Designing an antibody Fv against a Bacillota recombinase

The starting design is an antibody Fv, a heavy-chain and a light-chain variable domain, set against a Bacillota protein containing a resolvase/invertase-type recombinase catalytic domain. Every structure and binding effect described here is computed, and nothing has been measured.

Target: MEKYGYIRVSTKDQNPERQSAAFEKYGIRSENVYLDKASGKNFERPAYQKMLKMVKKGDVITIKSIDRLGRNYGEILDQWRFITKDLSAGIEVLDIIILFI

Starting design: VH: EVQLVESGGGLVQPGGSLRLSCAASGFTSGIFFTHWVRQAPGKGLEWVAYIFSGASSTSYADSVKGRFTISADTSKNTAYLQMNSLRAEDTAVYYCARWELPQPYDPSKDDLALEDYWGQGTLVTVSS VL: DIQMTQSPSSLSASVGDRVTITCRASQSIKKYLAWYQQKPGKAPKLLIYSASILQSGVPSRFSGSRSGTDFTLTISSLQPEDFATYYCQQEYDNHFTFGQGTKVEIK

The two are predicted to dock like this:
Amino acid sequence: MEKYGYIRVSTKDQNPERQSAAFEKYGIRSENVYLDKASGKNFERPAYQKMLKMVKKGDVITIKSIDRLGRNYGEILDQWRFITKDLSAGIEVLDIIILFI
Amino acid sequence: EVQLVESGGGLVQPGGSLRLSCAASGFTSGIFFTHWVRQAPGKGLEWVAYIFSGASSTSYADSVKGRFTISADTSKNTAYLQMNSLRAEDTAVYYCARWELPQPYDPSKDDLALEDYWGQGTLVTVSS
Amino acid sequence: DIQMTQSPSSLSASVGDRVTITCRASQSIKKYLAWYQQKPGKAPKLLIYSASILQSGVPSRFSGSRSGTDFTLTISSLQPEDFATYYCQQEYDNHFTFGQGTKVEIK
Repeated sequence: MEKYGYIRVSTKDQNPERQSAAFEKYGIRSENVYLDKASGKNFERPAYQKMLKMVKKGDVITIKSIDRLGRNYGEILDQWRFITKDLSAGIEVLDIIILFI
Repeated sequence: EVQLVESGGGLVQPGGSLRLSCAASGFTSGIFFTHWVRQAPGKGLEWVAYIFSGASSTSYADSVKGRFTISADTSKNTAYLQMNSLRAEDTAVYYCARWELPQPYDPSKDDLALEDYWGQGTLVTVSS
Repeated sequence: DIQMTQSPSSLSASVGDRVTITCRASQSIKKYLAWYQQKPGKAPKLLIYSASILQSGVPSRFSGSRSGTDFTLTISSLQPEDFATYYCQQEYDNHFTFGQGTKVEIK
């Protein structure tokens, strides 16, 4: 089982090193952390796609919030299905986990 | 047993305010969206707003944007709809609904067969 | 703004009839459409999501299909408990627009 972290930041976002440190504290190796920079209307996610190619059955992907999976509700659910059903991998959402600790 | 219970409906004058509550019980922790959906008497369904769990991700229908605020208190497992500057056309039964995804991953469940839970509705009447 | 146009607004049918309800989106919503059933005085109930996937516990006589921006709910053999109002809802953007509803009445 490998654990992956996915980060998507905007040009106005906070320091990505803080998010990477949060993933390391959560037990995700730095080489398994994938980062994309989003601009307004450009929703290309090359690091996300690269990460998905590495993910195997039983692996876990960690994201900060659900909106990292897509720009809208339909895309979010579609990516959730792809990861969990087609790749047979898990998803963890840090914003939810932190709220219950 | 899972349950959603709305409260806070009632009669209010135009321009007034109400706060609706949606109390959840029996749920396990997970990824979920809480929605408010309203239905005017004899009319169809109208989506109003959502909040993603207790996070800052929210959205509002154009008809209520700027007047309504959705929020959540995760320690109470409760979502709220603060309704300000109420108008006669806001008169409706207000439902809360929760769409829950299992967390952590559970391959024994169809993860995109979202568990849709609805409350009983609470009536808001905006009248002089 | 994505508009969802349902047709017909109402229909009358007999038990055993095949019933078809359509919903048209004003723009592409891909497959992200849900169908709901609502009986008087009750909360809506999800029947179908992602255009064609049956919700758990929904009878197999219900089916959904998509052709471009046109979506169809079909009840292959109408049962007495199926007399209700049906709504489509787009789930593509963050505004979750409903269609205006289709009332299915007993003939």

Residues are numbered sequentially along each chain, not by an antibody scheme. The Fv sits across the target helix that carries Y73, L77, W80 and R81. Its heavy-chain loops cover much of this face and reach the target's hydrophobic I66, V93 and I96. Its light-chain loops meet the helix's beginning, where light-chain K31 forms a salt bridge with target D78. Each new design is made from, and compared with, the best so far, called the reference.

1. Heavy-chain H35, in CDR-H1, only grazes target Y73, so what happens with H35M? The mutation is predicted to be harmful, and the starting design remains the reference. The variant cannot be placed on the target with confidence. Perhaps the compact, polar histidine ring supports the surface beside Y73 in a way that flexible methionine cannot.

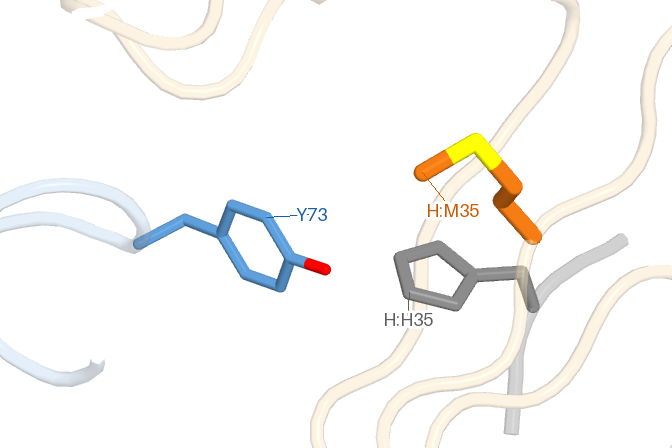
Heavy-chain H35M near target Y73, with the old side chain gray, the new one orange and target residues blue, as in all close-ups. Dashes in these pictures mark polar contacts in a single prediction; the text follows the consensus of the predictions, so the two can differ.

2. What does heavy-chain I31W do in CDR-H1, where isoleucine rests against target W80 and V93? This design outperforms in silico and becomes the reference. Tryptophan keeps those partners, adds target E92 and hydrogen-bonds to the backbone of target I91, while heavy-chain P104 now meets target A89. The broad ring and its NH donor probably help here by reaching along the target strand.

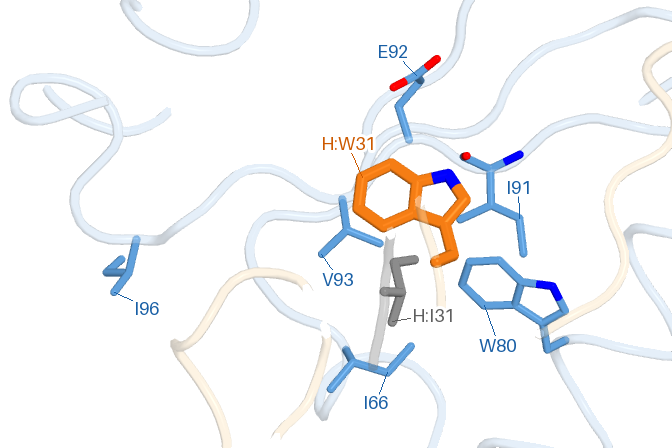
Heavy-chain I31W with target I66, W80, I91, E92, V93 and I96.

3. Light-chain E91, in CDR-L3, lies against target Y73 and shares a backbone-to-backbone hydrogen bond with target G74. How does E91L fare? Predicted affinity is much lower, and E91 stays. No dependable binding arrangement emerges. The contacts do not explain this, since leucine could in principle both cover a ring and make the same backbone bond.

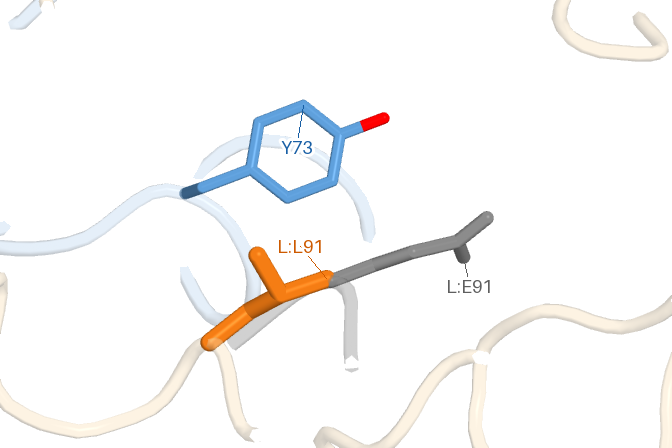
Light-chain E91L beside target Y73.

4. Heavy-chain L101, in CDR-H3, presses on target W80. What follows from L101V? The design underperforms badly in silico and is set aside. Its position on the target becomes uncertain. Valine is still hydrophobic, but it is shorter and branches nearer the backbone, so it may fit the tryptophan ring less well.

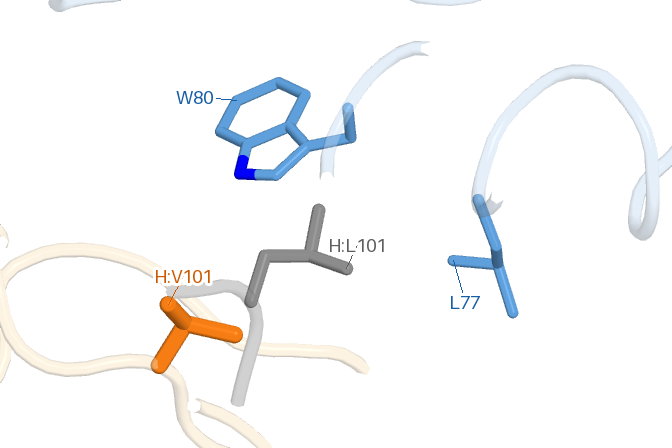
Heavy-chain L101V, laid onto the reference's pose, with target L77 and W80.

5. What is the effect of heavy-chain F52Y, which adds a hydroxyl to the CDR-H2 ring touching target I66 and V93? It is predicted to be very harmful, so F52 is retained. The model finds no reliable placement. Those partners are aliphatic, and a hydroxyl among them might be crowded or lose water without gaining a hydrogen bond.

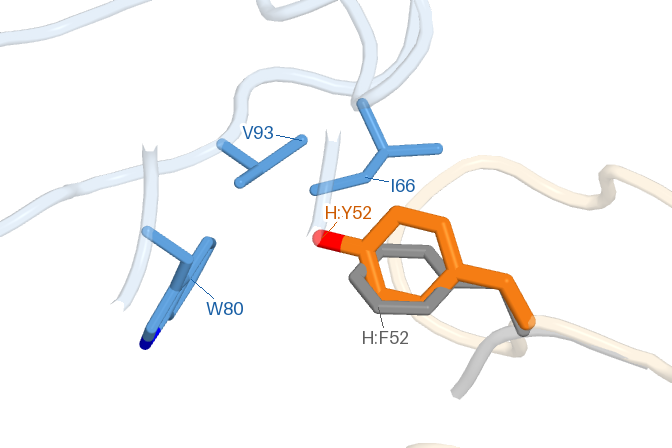
Heavy-chain F52Y, laid onto the reference's pose, with target I66, W80 and V93.

6. And heavy-chain F52I, which offers the same target I66 and V93 an aliphatic side chain? Predicted affinity is again far lower, leaving the reference unchanged. This complex is also unresolved. Hydrophobicity alone seems insufficient, and the two substitutions together suggest a site fitted to a flat, nonpolar ring.

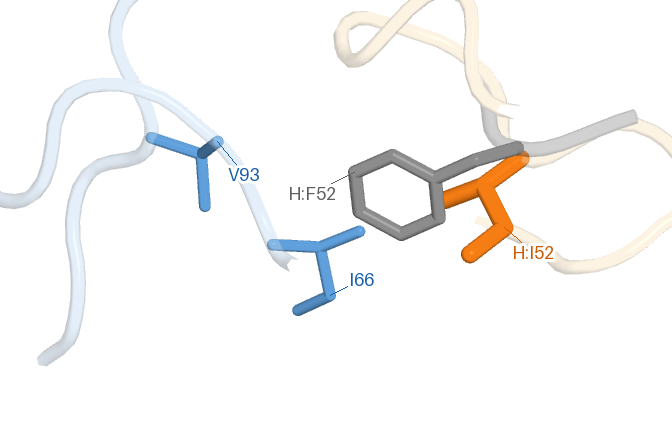
Heavy-chain F52I, laid onto the reference's pose, with target I66 and V93.

7. Heavy-chain A113, in CDR-H3, just brushes target K85. What comes of A113D? The mutation is predicted to be helpful and is carried into a new reference. Aspartate forms a salt bridge with target R81. With R81 and K85 one helical turn apart, this positive patch probably rewards a negative charge that alanine could not supply.

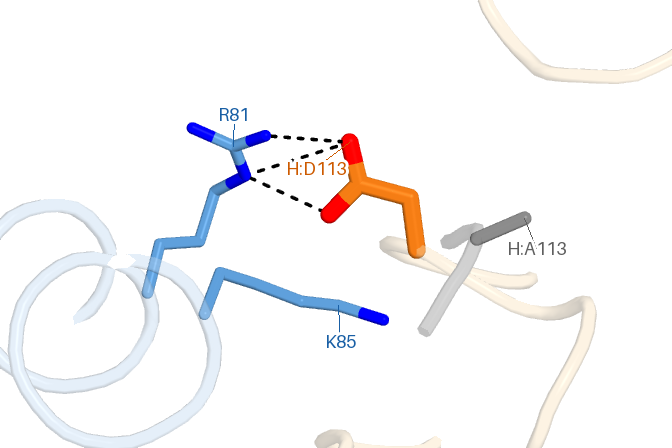
Heavy-chain A113D with target R81 and K85.

8. What if heavy-chain F52L comes together with light-chain Y92R? The phenylalanine currently touches target I66, V93 and I96, and the CDR-L3 tyrosine has only a glancing contact with target N72. The pair underperforms severely in silico, and neither mutation is kept. No trustworthy complex is obtained. Losing the ring would fit the earlier results at heavy-chain 52, but the arginine could also contribute.

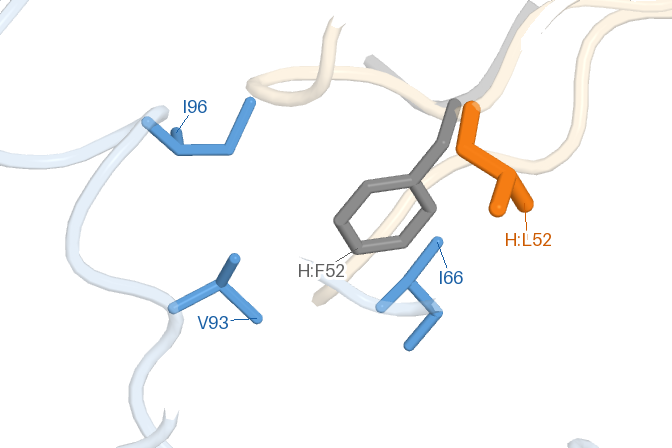
Heavy-chain F52L, laid onto the reference's pose, with target I66, V93 and I96.

9. How does heavy-chain L101Y compare with the leucine lying on target W80? Its predicted affinity is much lower, so leucine stays. The variant has no well-defined docking position. Aromatic rings can stack, but with both valine and tyrosine faring poorly, this site seems to select for leucine's particular size and shape.

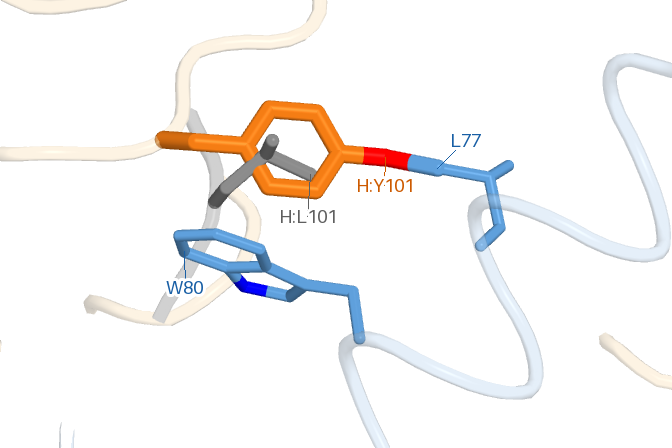
Heavy-chain L101Y with target L77 and W80.

10. Heavy-chain W31 now spans target W80, E92, V93, I96 and I97, and heavy-chain D113 pairs with target R81. What do W31S and D113N do together? The combination is predicted to be harmful and is dropped. Serine touches only W80, asparagine finds no lasting partner, and heavy-chain L112 loses a backbone hydrogen bond to target K85. Lost charge, lost surface or both could be responsible.

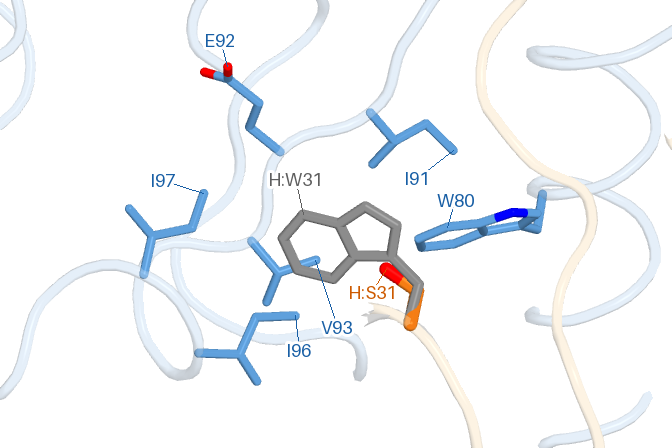
Heavy-chain W31S with target W80, I91, E92, V93, I96 and I97.

11. Light-chain Y49 is a framework residue lying against target R81. What does Y49F change? The design underperforms in silico, and the reference keeps its tyrosine. Phenylalanine makes no consistent contact with the target. The missing hydroxyl may be what holds the ring beside the arginine's polar tip.

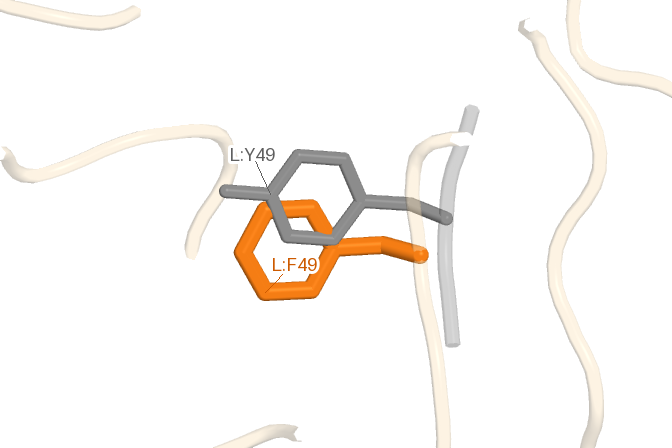
Light-chain Y49F, with the old binder laid onto the new pose and no target residue close enough to draw.

12. What happens when heavy-chain Q103G removes a CDR-H3 side chain that skims target T84? The mutation is predicted to be harmless, with essentially no change, and the reference stands. Glycine remains in faint contact with T84. The glutamine side chain apparently contributes little in this design.

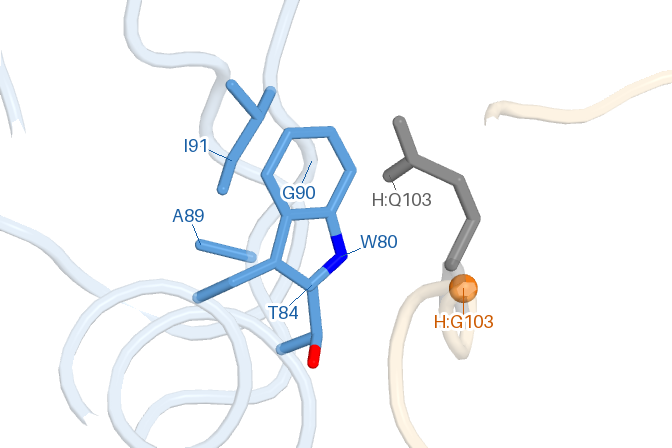
Heavy-chain Q103G with target W80, T84, A89, G90 and I91.

13. Heavy-chain S57, in CDR-H2, lightly touches target I66. Where does S57A leave the design? Predicted affinity is about the same, so serine is kept. Alanine touches I66 just as lightly, which suggests that the hydroxyl matters little at this edge of the interface.

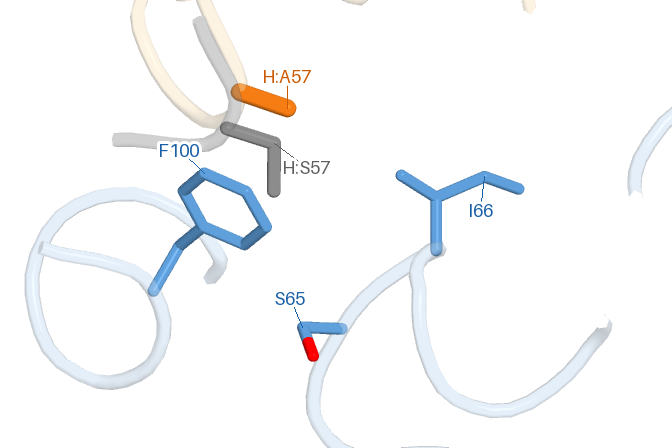
Heavy-chain S57A with target S65, I66 and F100.

14. What about heavy-chain W31N combined with light-chain E91L? The tryptophan covers target W80, E92, V93, I96 and I97, while the glutamate meets target Y73 and bonds to G74 through the backbone. This design outperforms in silico, and both mutations enter the reference. Asparagine touches only W80, and leucine preserves the Y73 contact and the G74 bond. These contacts do not explain the gain, and neither mutation can be credited alone. E91L fared very poorly in design 3, before heavy-chain D113 and N31 were present, so its effect may depend on the surrounding sequence.

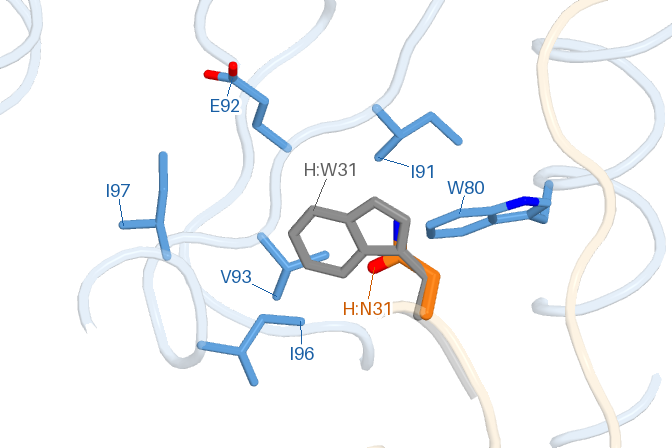
Heavy-chain W31N with target W80, I91, E92, V93, I96 and I97.

15. With heavy-chain L101 still against target W80, what does L101W bring? It is predicted to be strongly harmful and is not adopted. The model cannot settle on a complex. Tryptophan may be too bulky, which fits the idea of a closely shaped site that accepts neither valine nor the aromatics tried.

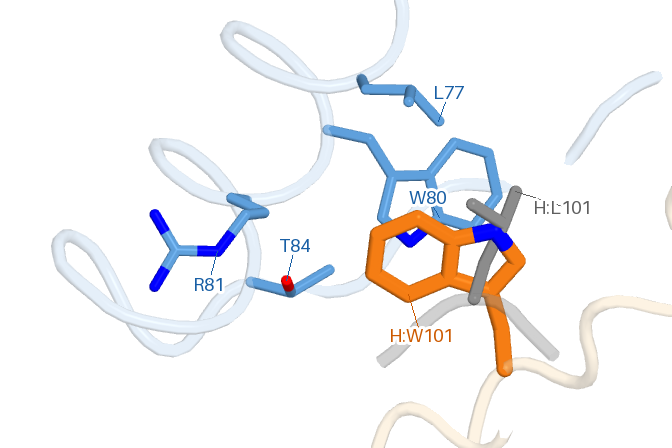
Heavy-chain L101W, laid onto the reference's pose, with target L77, W80, R81 and T84.

16. Light-chain F96, in CDR-L3, sits against target Y73. How does F96L perform? Predicted affinity is higher, and this design becomes the reference. Leucine keeps the Y73 contact while the heavy chain adjusts. Heavy-chain F33 gains target I76, Q103 hydrogen-bonds to the backbone of target I91, and D113 replaces D111 as the salt-bridge partner of target K85. Heavy-chain P102 loses its packing against target W80 and K85. The smaller side chain may let the Fv seat differently around Y73.

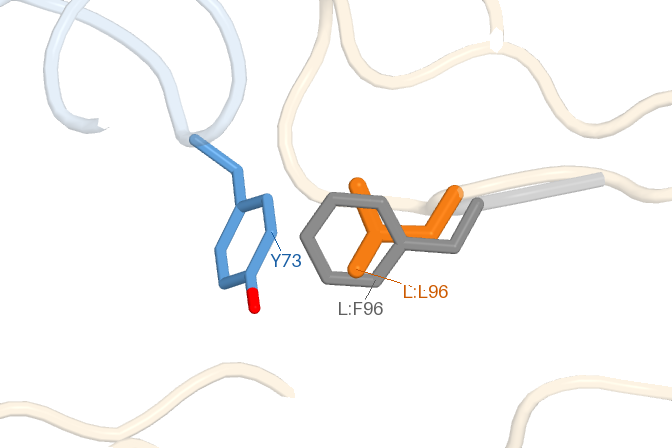
Light-chain F96L beside target Y73.

Design 16 is the best overall. It differs from the start by heavy-chain I31N and A113D and light-chain E91L and F96L, has a confidently modelled interface, and far outperforms the starting design in silico.

Final design: VH: EVQLVESGGGLVQPGGSLRLSCAASGFTSGNFFTHWVRQAPGKGLEWVAYIFSGASSTSYADSVKGRFTISADTSKNTAYLQMNSLRAEDTAVYYCARWELPQPYDPSKDDLDLEDYWGQGTLVTVSS VL: DIQMTQSPSSLSASVGDRVTITCRASQSIKKYLAWYQQKPGKAPKLLIYSASILQSGVPSRFSGSRSGTDFTLTISSLQPEDFATYYCQQLYDNHLTFGQGTKVEIK

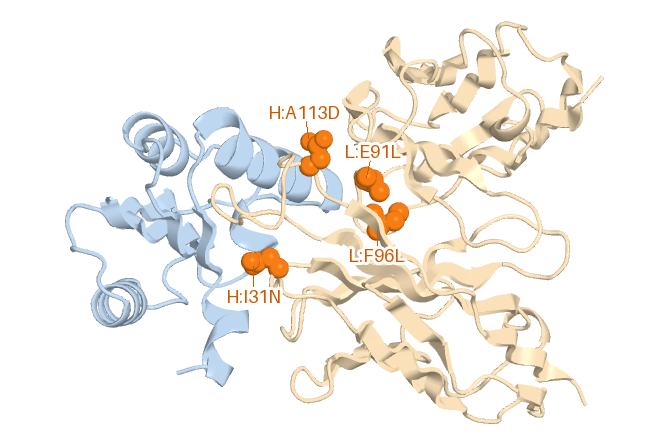
The whole final complex, with the target pale blue, the binder pale orange and the side chains that differ from the start as orange spheres.

So what does this target want from a binder? The predictions favor enclosing target Y73 with heavy-chain F33, Y50 and W99 and light-chain L91 and L96, with heavy-chain H35 supplying a hydrogen bond. They favor leucine at heavy-chain 101 against target W80, and phenylalanine at heavy-chain 52 against target I66, V93 and I96. Around this core they favor polar partners: an acid at heavy-chain 113 for the target's R81 and K85 patch, and tyrosine at light-chain 49 for R81. Light-chain K31, never varied, pairs with target D78 in both the starting and final models.

The predictions argue against resizing heavy-chain L101, replacing or hydroxylating heavy-chain F52, putting methionine at heavy-chain 35 or removing the hydroxyl of light-chain Y49. Heavy-chain 57 and 103 tolerate the smaller residues tried. Heavy-chain 31 and light-chain 91 are best judged together, since leucine at 91 is favored only in designs that also carry heavy-chain N31 and D113.